Nanobody variants against the bacterial toxin RelE

The surface covered by the nanobody on RelE, a bacterial addiction module toxin, consisted mainly of an isoleucine-rich strand near the N-terminus, the loops at either end of it, and a helix bearing aromatic and charged side chains.

The target sequence was: MKYKKIIIQNNKELDRFFNKNKKYEDFIKYTINKNTINLIKEKPYKIKTCRGLKYEGKTIYEYKISYNKFLEWRVAYIYKDDEIIIFFISNIIIKNEFLKLLSNVRGVSK

The starting nanobody was: EVQLVESGGGVVQPGGSLRLSCAASGFTFRIYVMYWYRQAAGIERELIASIFSDGYTEYVDSVKGRFTISRDNSENTMYLQMNSLRAEDTGLYYCAKEKFENTRRGVLFYPGPYWGQGTLVTVSS

In silico complex, binder last:
Amino acid sequence: MKYKKIIIQNNKELDRFFNKNKKYEDFIKYTINKNTINLIKEKPYKIKTCRGLKYEGKTIYEYKISYNKFLEWRVAYIYKDDEIIIFFISNIIIKNEFLKLLSNVRGVSK
Amino acid sequence: EVQLVESGGGVVQPGGSLRLSCAASGFTFRIYVMYWYRQAAGIERELIASIFSDGYTEYVDSVKGRFTISRDNSENTMYLQMNSLRAEDTGLYYCAKEKFENTRRGVLFYPGPYWGQGTLVTVSS
């Protein structure tokens, strides 16, 4: 598998998220960079799709990252060209609630 | 231009200690996660320790409790204190910087880190 470039998108949703999670910004960015490729290669069963939703016409994938058992986030991404584009992150872990939030993100469609 | 210069390697006996240094230049040191990697002969480089911009640290199990990573953001320098050294710790030790770029599109991560030249640590009787 060729290594894909990872980009954490510059958008309003992520700006708000990182502002609220400033203490963990380094950890989250580091973990996304380190874990995304490892999950795709080694543990693809931990990556789920967001059925019924698309971002910029692309299938939305999501996975969780954890700082500890009480502090976790869901990360949403798409494939575009040779890039993995992270466009949304939330502290809402319950899948149905996460999907409700995701459906209101600019660029997400059914 | 990113420059990373390791120093402090040498020959020590089992149970001994060494302190490695990494002098960094060409970037805003204080905002990046920094790493130590090591490479034994015939083996891939392995990540052994990470230090976050706020001082938070992570270690692989094989060095946890024996090695301590630290940084001095005012001197643009990262350190690795190695105690209770073992023969299997022998290798070339590399300072590494996460490779990313702030762009109009967002934060773009590149494959692999920037590397220093390495400093040799030999643990032998």

Nothing was measured experimentally, and all structures and binding outcomes were computational predictions. Residues were numbered sequentially along each chain, not by an antibody scheme. Each variant carried one swap and was compared with the template, meaning the best design up to that point. The starting nanobody, the initial template, could not be placed reliably on RelE.

F109E, in CDR3, was inferior by the score. It exchanged a large aromatic ring for a carboxylate, which is costly to bury. Lost hydrophobic surface was a plausible cause, but neither design had a dependable pose in which to check this.

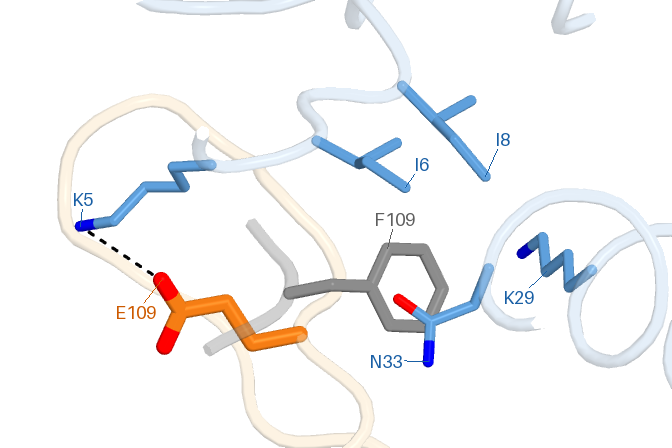
The F109E swap, with the old side chain in gray, the new one in orange, and target residues Lys5, Ile6, Ile8, Lys29 and Asn33 in blue. Here and below, any dashes link polar atoms that lie close in one sampled model; the discussion ignores those that don't recur across predictions.

D54N, in CDR2, left the score essentially unchanged and was not kept. Asparagine preserved the size of aspartate while removing its negative charge. The placement of the nanobody remained uncertain with either residue.

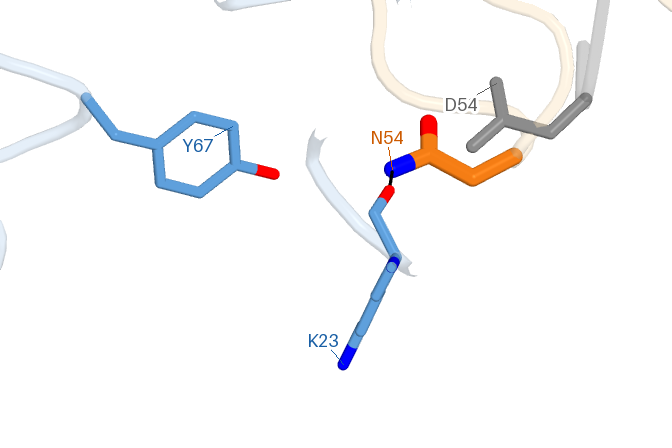
D54N is shown with target residues Lys23 and Tyr67.

The CDR3 swap G106Y gave a variant inferior by the score. Tyrosine added bulk and restricted a backbone that glycine had left flexible. Either change might have hindered the loop, though no reliable contacts were available to tell.

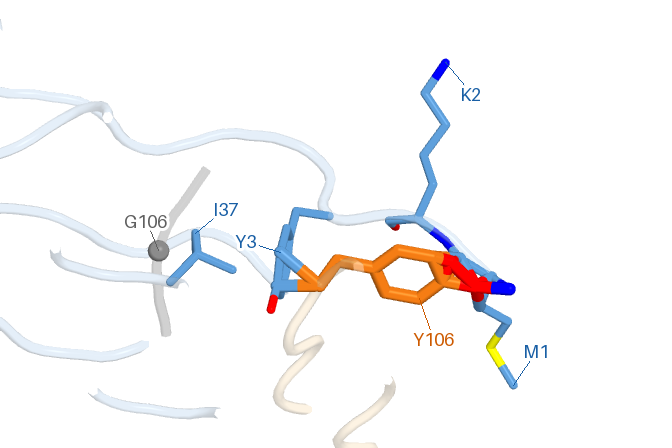
G106Y, with the old binder laid onto the new pose, beside target Met1, Lys2, Tyr3 and Ile37.

With R105S, one position earlier in CDR3, the design was inferior by the score. A long, positively charged side chain gave way to a short hydroxyl. The binding mode was unresolved before and after, so no particular contact could be blamed.

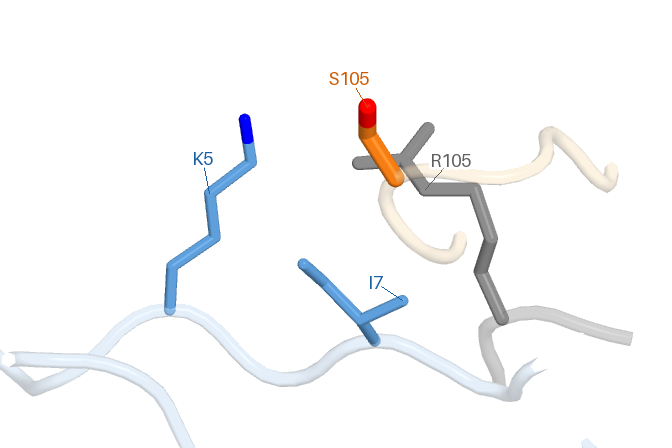
R105S near target Lys5 and Ile7, with the old binder superimposed on the new pose.

R105I was also inferior to the template by the score. A branched hydrocarbon apparently could not stand in for arginine either, hinting that charge or reach mattered, although the pose was still doubtful.

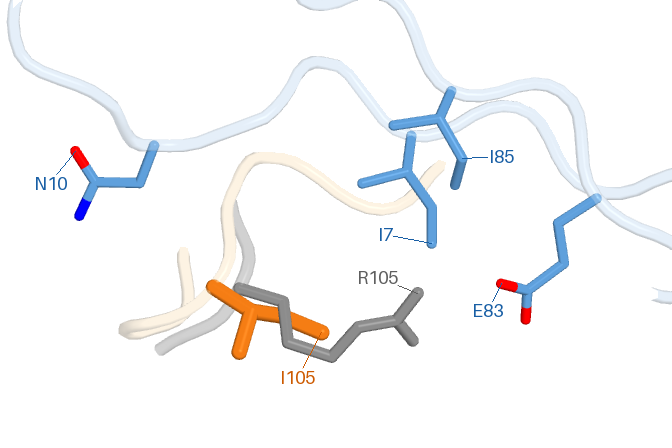
R105I with target residues Ile7, Asn10, Glu83 and Ile85.

E58Q, in CDR2, scored about level with the template, which was retained. Turning this carboxylate into a neutral amide did not settle the nanobody into a definite position on RelE.

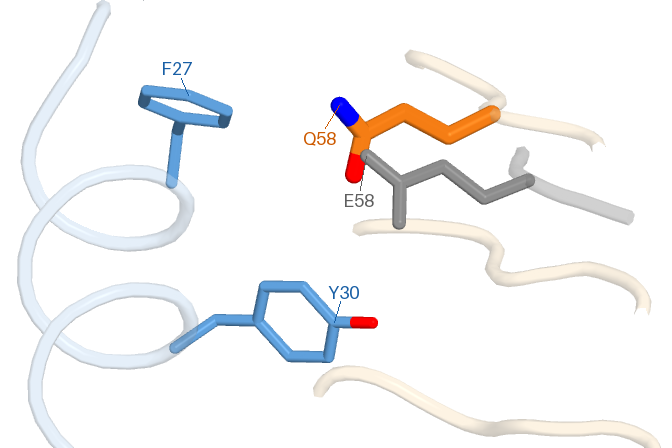
E58Q alongside target Phe27 and Tyr30.

P111L, in CDR3, proved inferior by the score. Leucine kept a hydrophobic side chain but removed the ring that constrains the backbone. A looser loop was one possible explanation, with no trustworthy complex to support it.

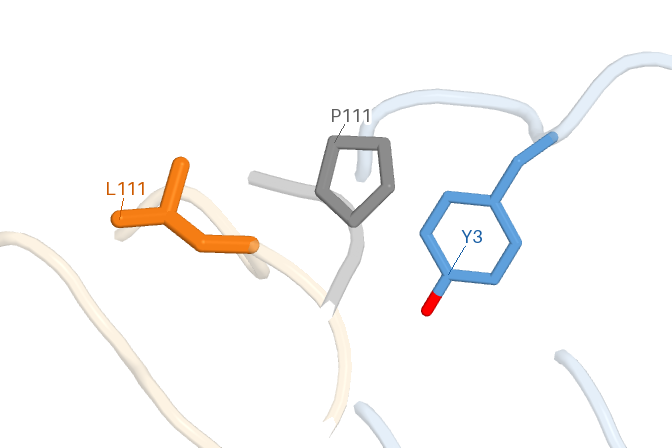
P111L and the target's Tyr3.

For S50E, at the start of CDR2, the result was inferior by the score. Glutamate brought extra length and a negative charge to a site that had held a small, neutral residue. The uncertain poses left the cause open.

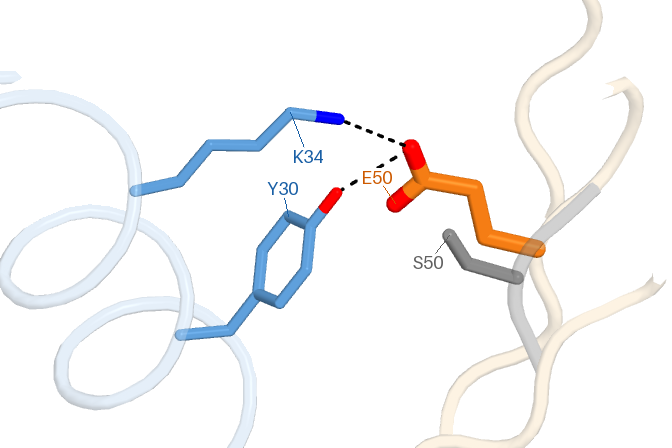
S50E with target residues Tyr30 and Lys34.

V107G, in CDR3, was inferior by the score, and the starting design remained the template. Valine favors an extended backbone, whereas a second glycine next to binder Gly106 may have made the loop too mobile. Neither model defined the interface well enough to confirm that.

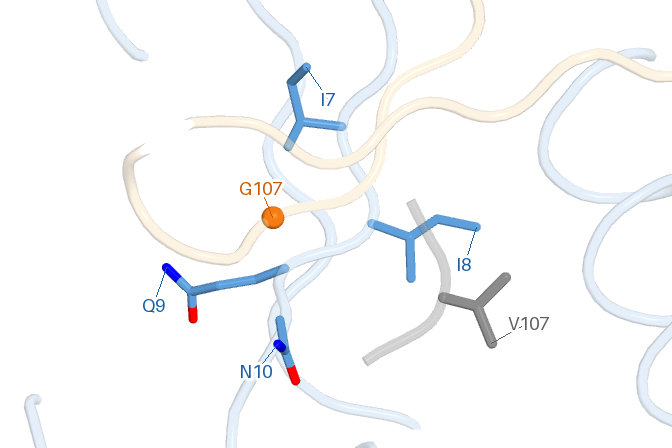
V107G, with the old binder overlaid on the new pose, beside target Ile7, Ile8, Gln9 and Asn10.

Y32H, in CDR1, was far superior by the score and became the template. With a smaller, more polar ring in place of tyrosine, the nanobody now had a well-defined predicted pose. Yet His32 only grazed target Tyr30, so its own contacts did not explain the size of the gain. The effect may have been indirect, for example by giving neighboring loops room to settle.

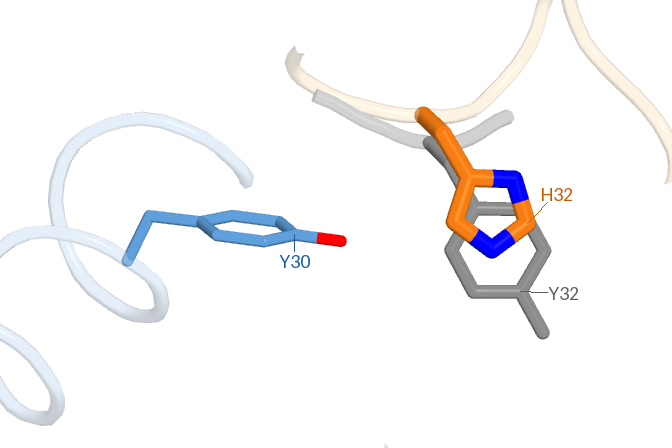
Y32H next to the target's Tyr30.

R105G, made on the His32 template, was far inferior by the score. In the template, binder Arg105 lay against target Ile7, formed a salt bridge with target Glu83, and shared a main-chain hydrogen bond with target Asn10. Glycine could supply neither the packing nor the charge, and the pose became unreliable again.

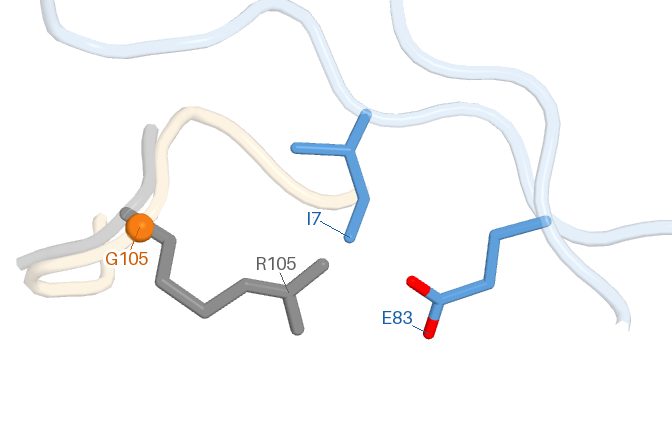
R105G with target residues Ile7 and Glu83.

By the score, R105T was likewise far inferior. Threonine could in principle keep the backbone bond to target Asn10 and offer a methyl group to Ile7, but it had no positive charge for Glu83. The defined pose was lost, suggesting that a short, neutral side chain could not anchor this part of CDR3.

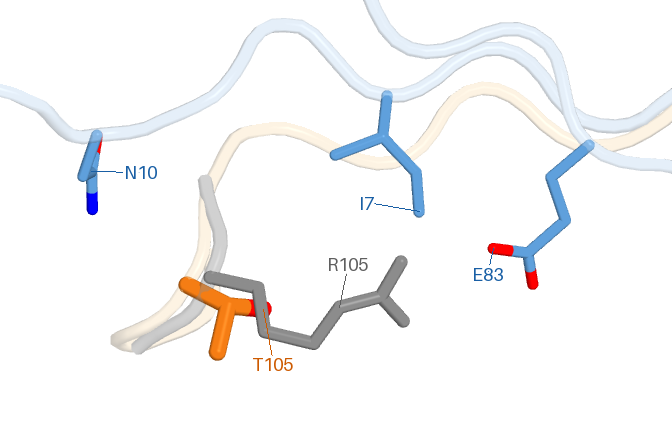
R105T among target Ile7, Asn10 and Glu83.

V107W came out inferior by the score. Binder Val107 had made a backbone-to-backbone hydrogen bond with target Ile8. Tryptophan kept that bond and added packing against target Ile8, Phe18, Glu25 and Lys29, but binder Arg105 lost its contact with target Ile7. The bulky indole may have shifted the loop at a cost greater than its new contacts repaid.

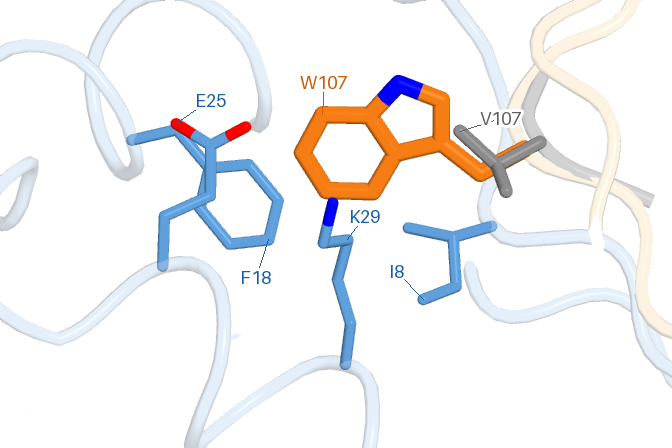
V107W with target residues Ile8, Phe18, Glu25 and Lys29.

R105S, repeated with His32 present, was inferior by the score, this time by a wide margin. The pose in which arginine engaged target Ile7, Asn10 and Glu83 gave way to an uncertain one. All the replacements at this position were consistent with arginine serving two roles, its aliphatic stem covering the isoleucine and its charged tip pairing with the glutamate.

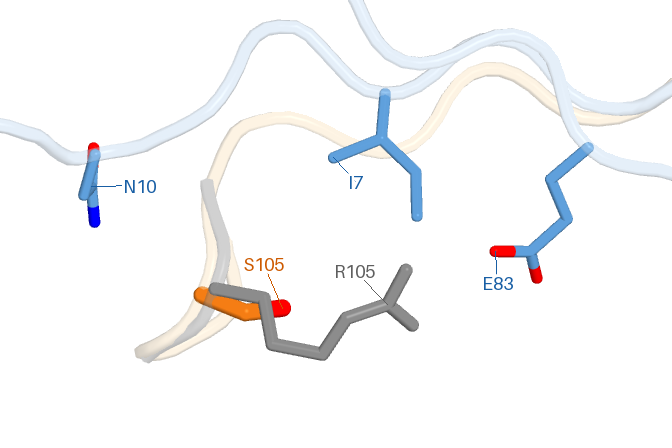
R105S shown with target Ile7, Asn10 and Glu83.

The swap Y110F, in CDR3, was inferior by the score. Binder Tyr110 had rested against target Lys5, whereas phenylalanine kept no consistent contact with RelE. Binder Leu108 also lost its packing against target Ile7. Since only a hydroxyl had been removed, that group probably helped to position the ring and the adjoining stretch of loop.

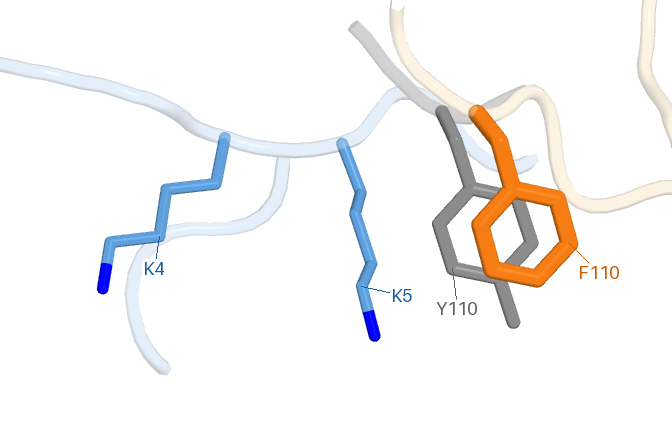
Y110F beside target Lys4 and Lys5.

V107S was superior by the score and joined His32 in the template. Serine retained valine's backbone bond to target Ile8, and it also hydrogen-bonded to and packed against target Lys29. The gain came even though binder Arg105 now lay near the like charge of target Lys5. Taken with the glycine and tryptophan variants, this suggested that the site suited a small side chain able to offer the lysine a polar partner.

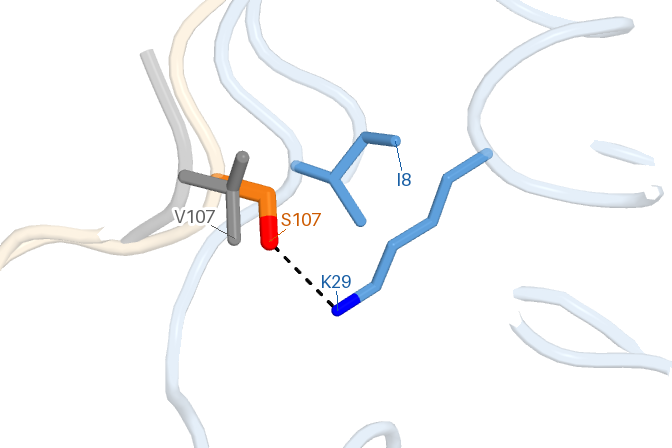
V107S with target residues Ile8 and Lys29.

L108I, the adjacent CDR3 swap, was superior by the score and was carried forward. Leucine and isoleucine both packed against target Lys5 and Ile7, so the contacts did not account for the difference. Isoleucine's beta branching may have favored the extended conformation of a loop running along a target strand.

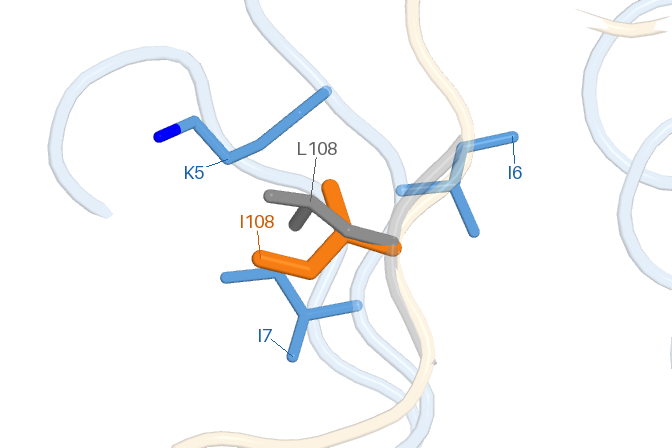
L108I with target Lys5, Ile6 and Ile7.

The best design overall combined Y32H, V107S and L108I. It was far superior to the start by the score, and its interface was predicted with confidence.

Its sequence was: EVQLVESGGGVVQPGGSLRLSCAASGFTFRIHVMYWYRQAAGIERELIASIFSDGYTEYVDSVKGRFTISRDNSENTMYLQMNSLRAEDTGLYYCAKEKFENTRRGSIFYPGPYWGQGTLVTVSS

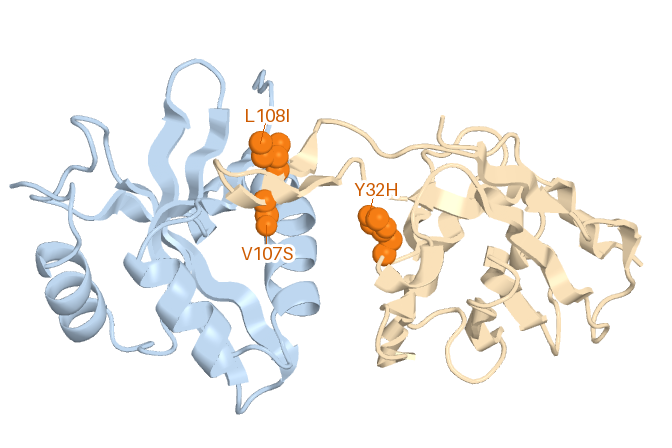
The whole final complex, with RelE in pale blue, the nanobody in pale orange, and side chains that differ from the start as orange spheres.

The predictions favored a binder whose CDR3 paired with the N-terminal strand of RelE. Binder Arg105, Ser107 and Phe109 made backbone-to-backbone hydrogen bonds with target Asn10, Ile8 and Ile6, respectively, while binder Thr103 and Arg104 added bonds to Asn10. The preferred side chains were a long cation at 105 for target Ile7 and Glu83, a small hydroxyl at 107 for target Lys29, and a beta-branched hydrophobe at 108 for target Lys5 and Ile7. Further along, they were phenylalanine at 109 against target Lys29, Tyr30 and Asn33, tyrosine at 110 against target Lys5, and proline at 111 against target Tyr3 and Lys4. In CDR1, histidine was strongly preferred to tyrosine at 32 despite making little contact.

The rest of the modelled interface centered on the target helix and involved positions that were never varied. Binder Val33 and Glu98 met target Tyr30, with Glu98 also hydrogen-bonding to target Asn33. Binder Phe52 and Tyr56 covered target Phe27, binder Ser53 hydrogen-bonded to target Asp26, and framework Leu47 lay against target Lys34.

The predictions argued against replacing binder Arg105, putting a bulky aromatic at 106 or 107, reducing 107 to glycine, introducing glutamate at 50 or 109, or removing the Tyr110 hydroxyl or the Pro111 ring. Overall, they favored side chains that appeared to keep CDR3 aligned with the target strand over those that simply touched more of RelE.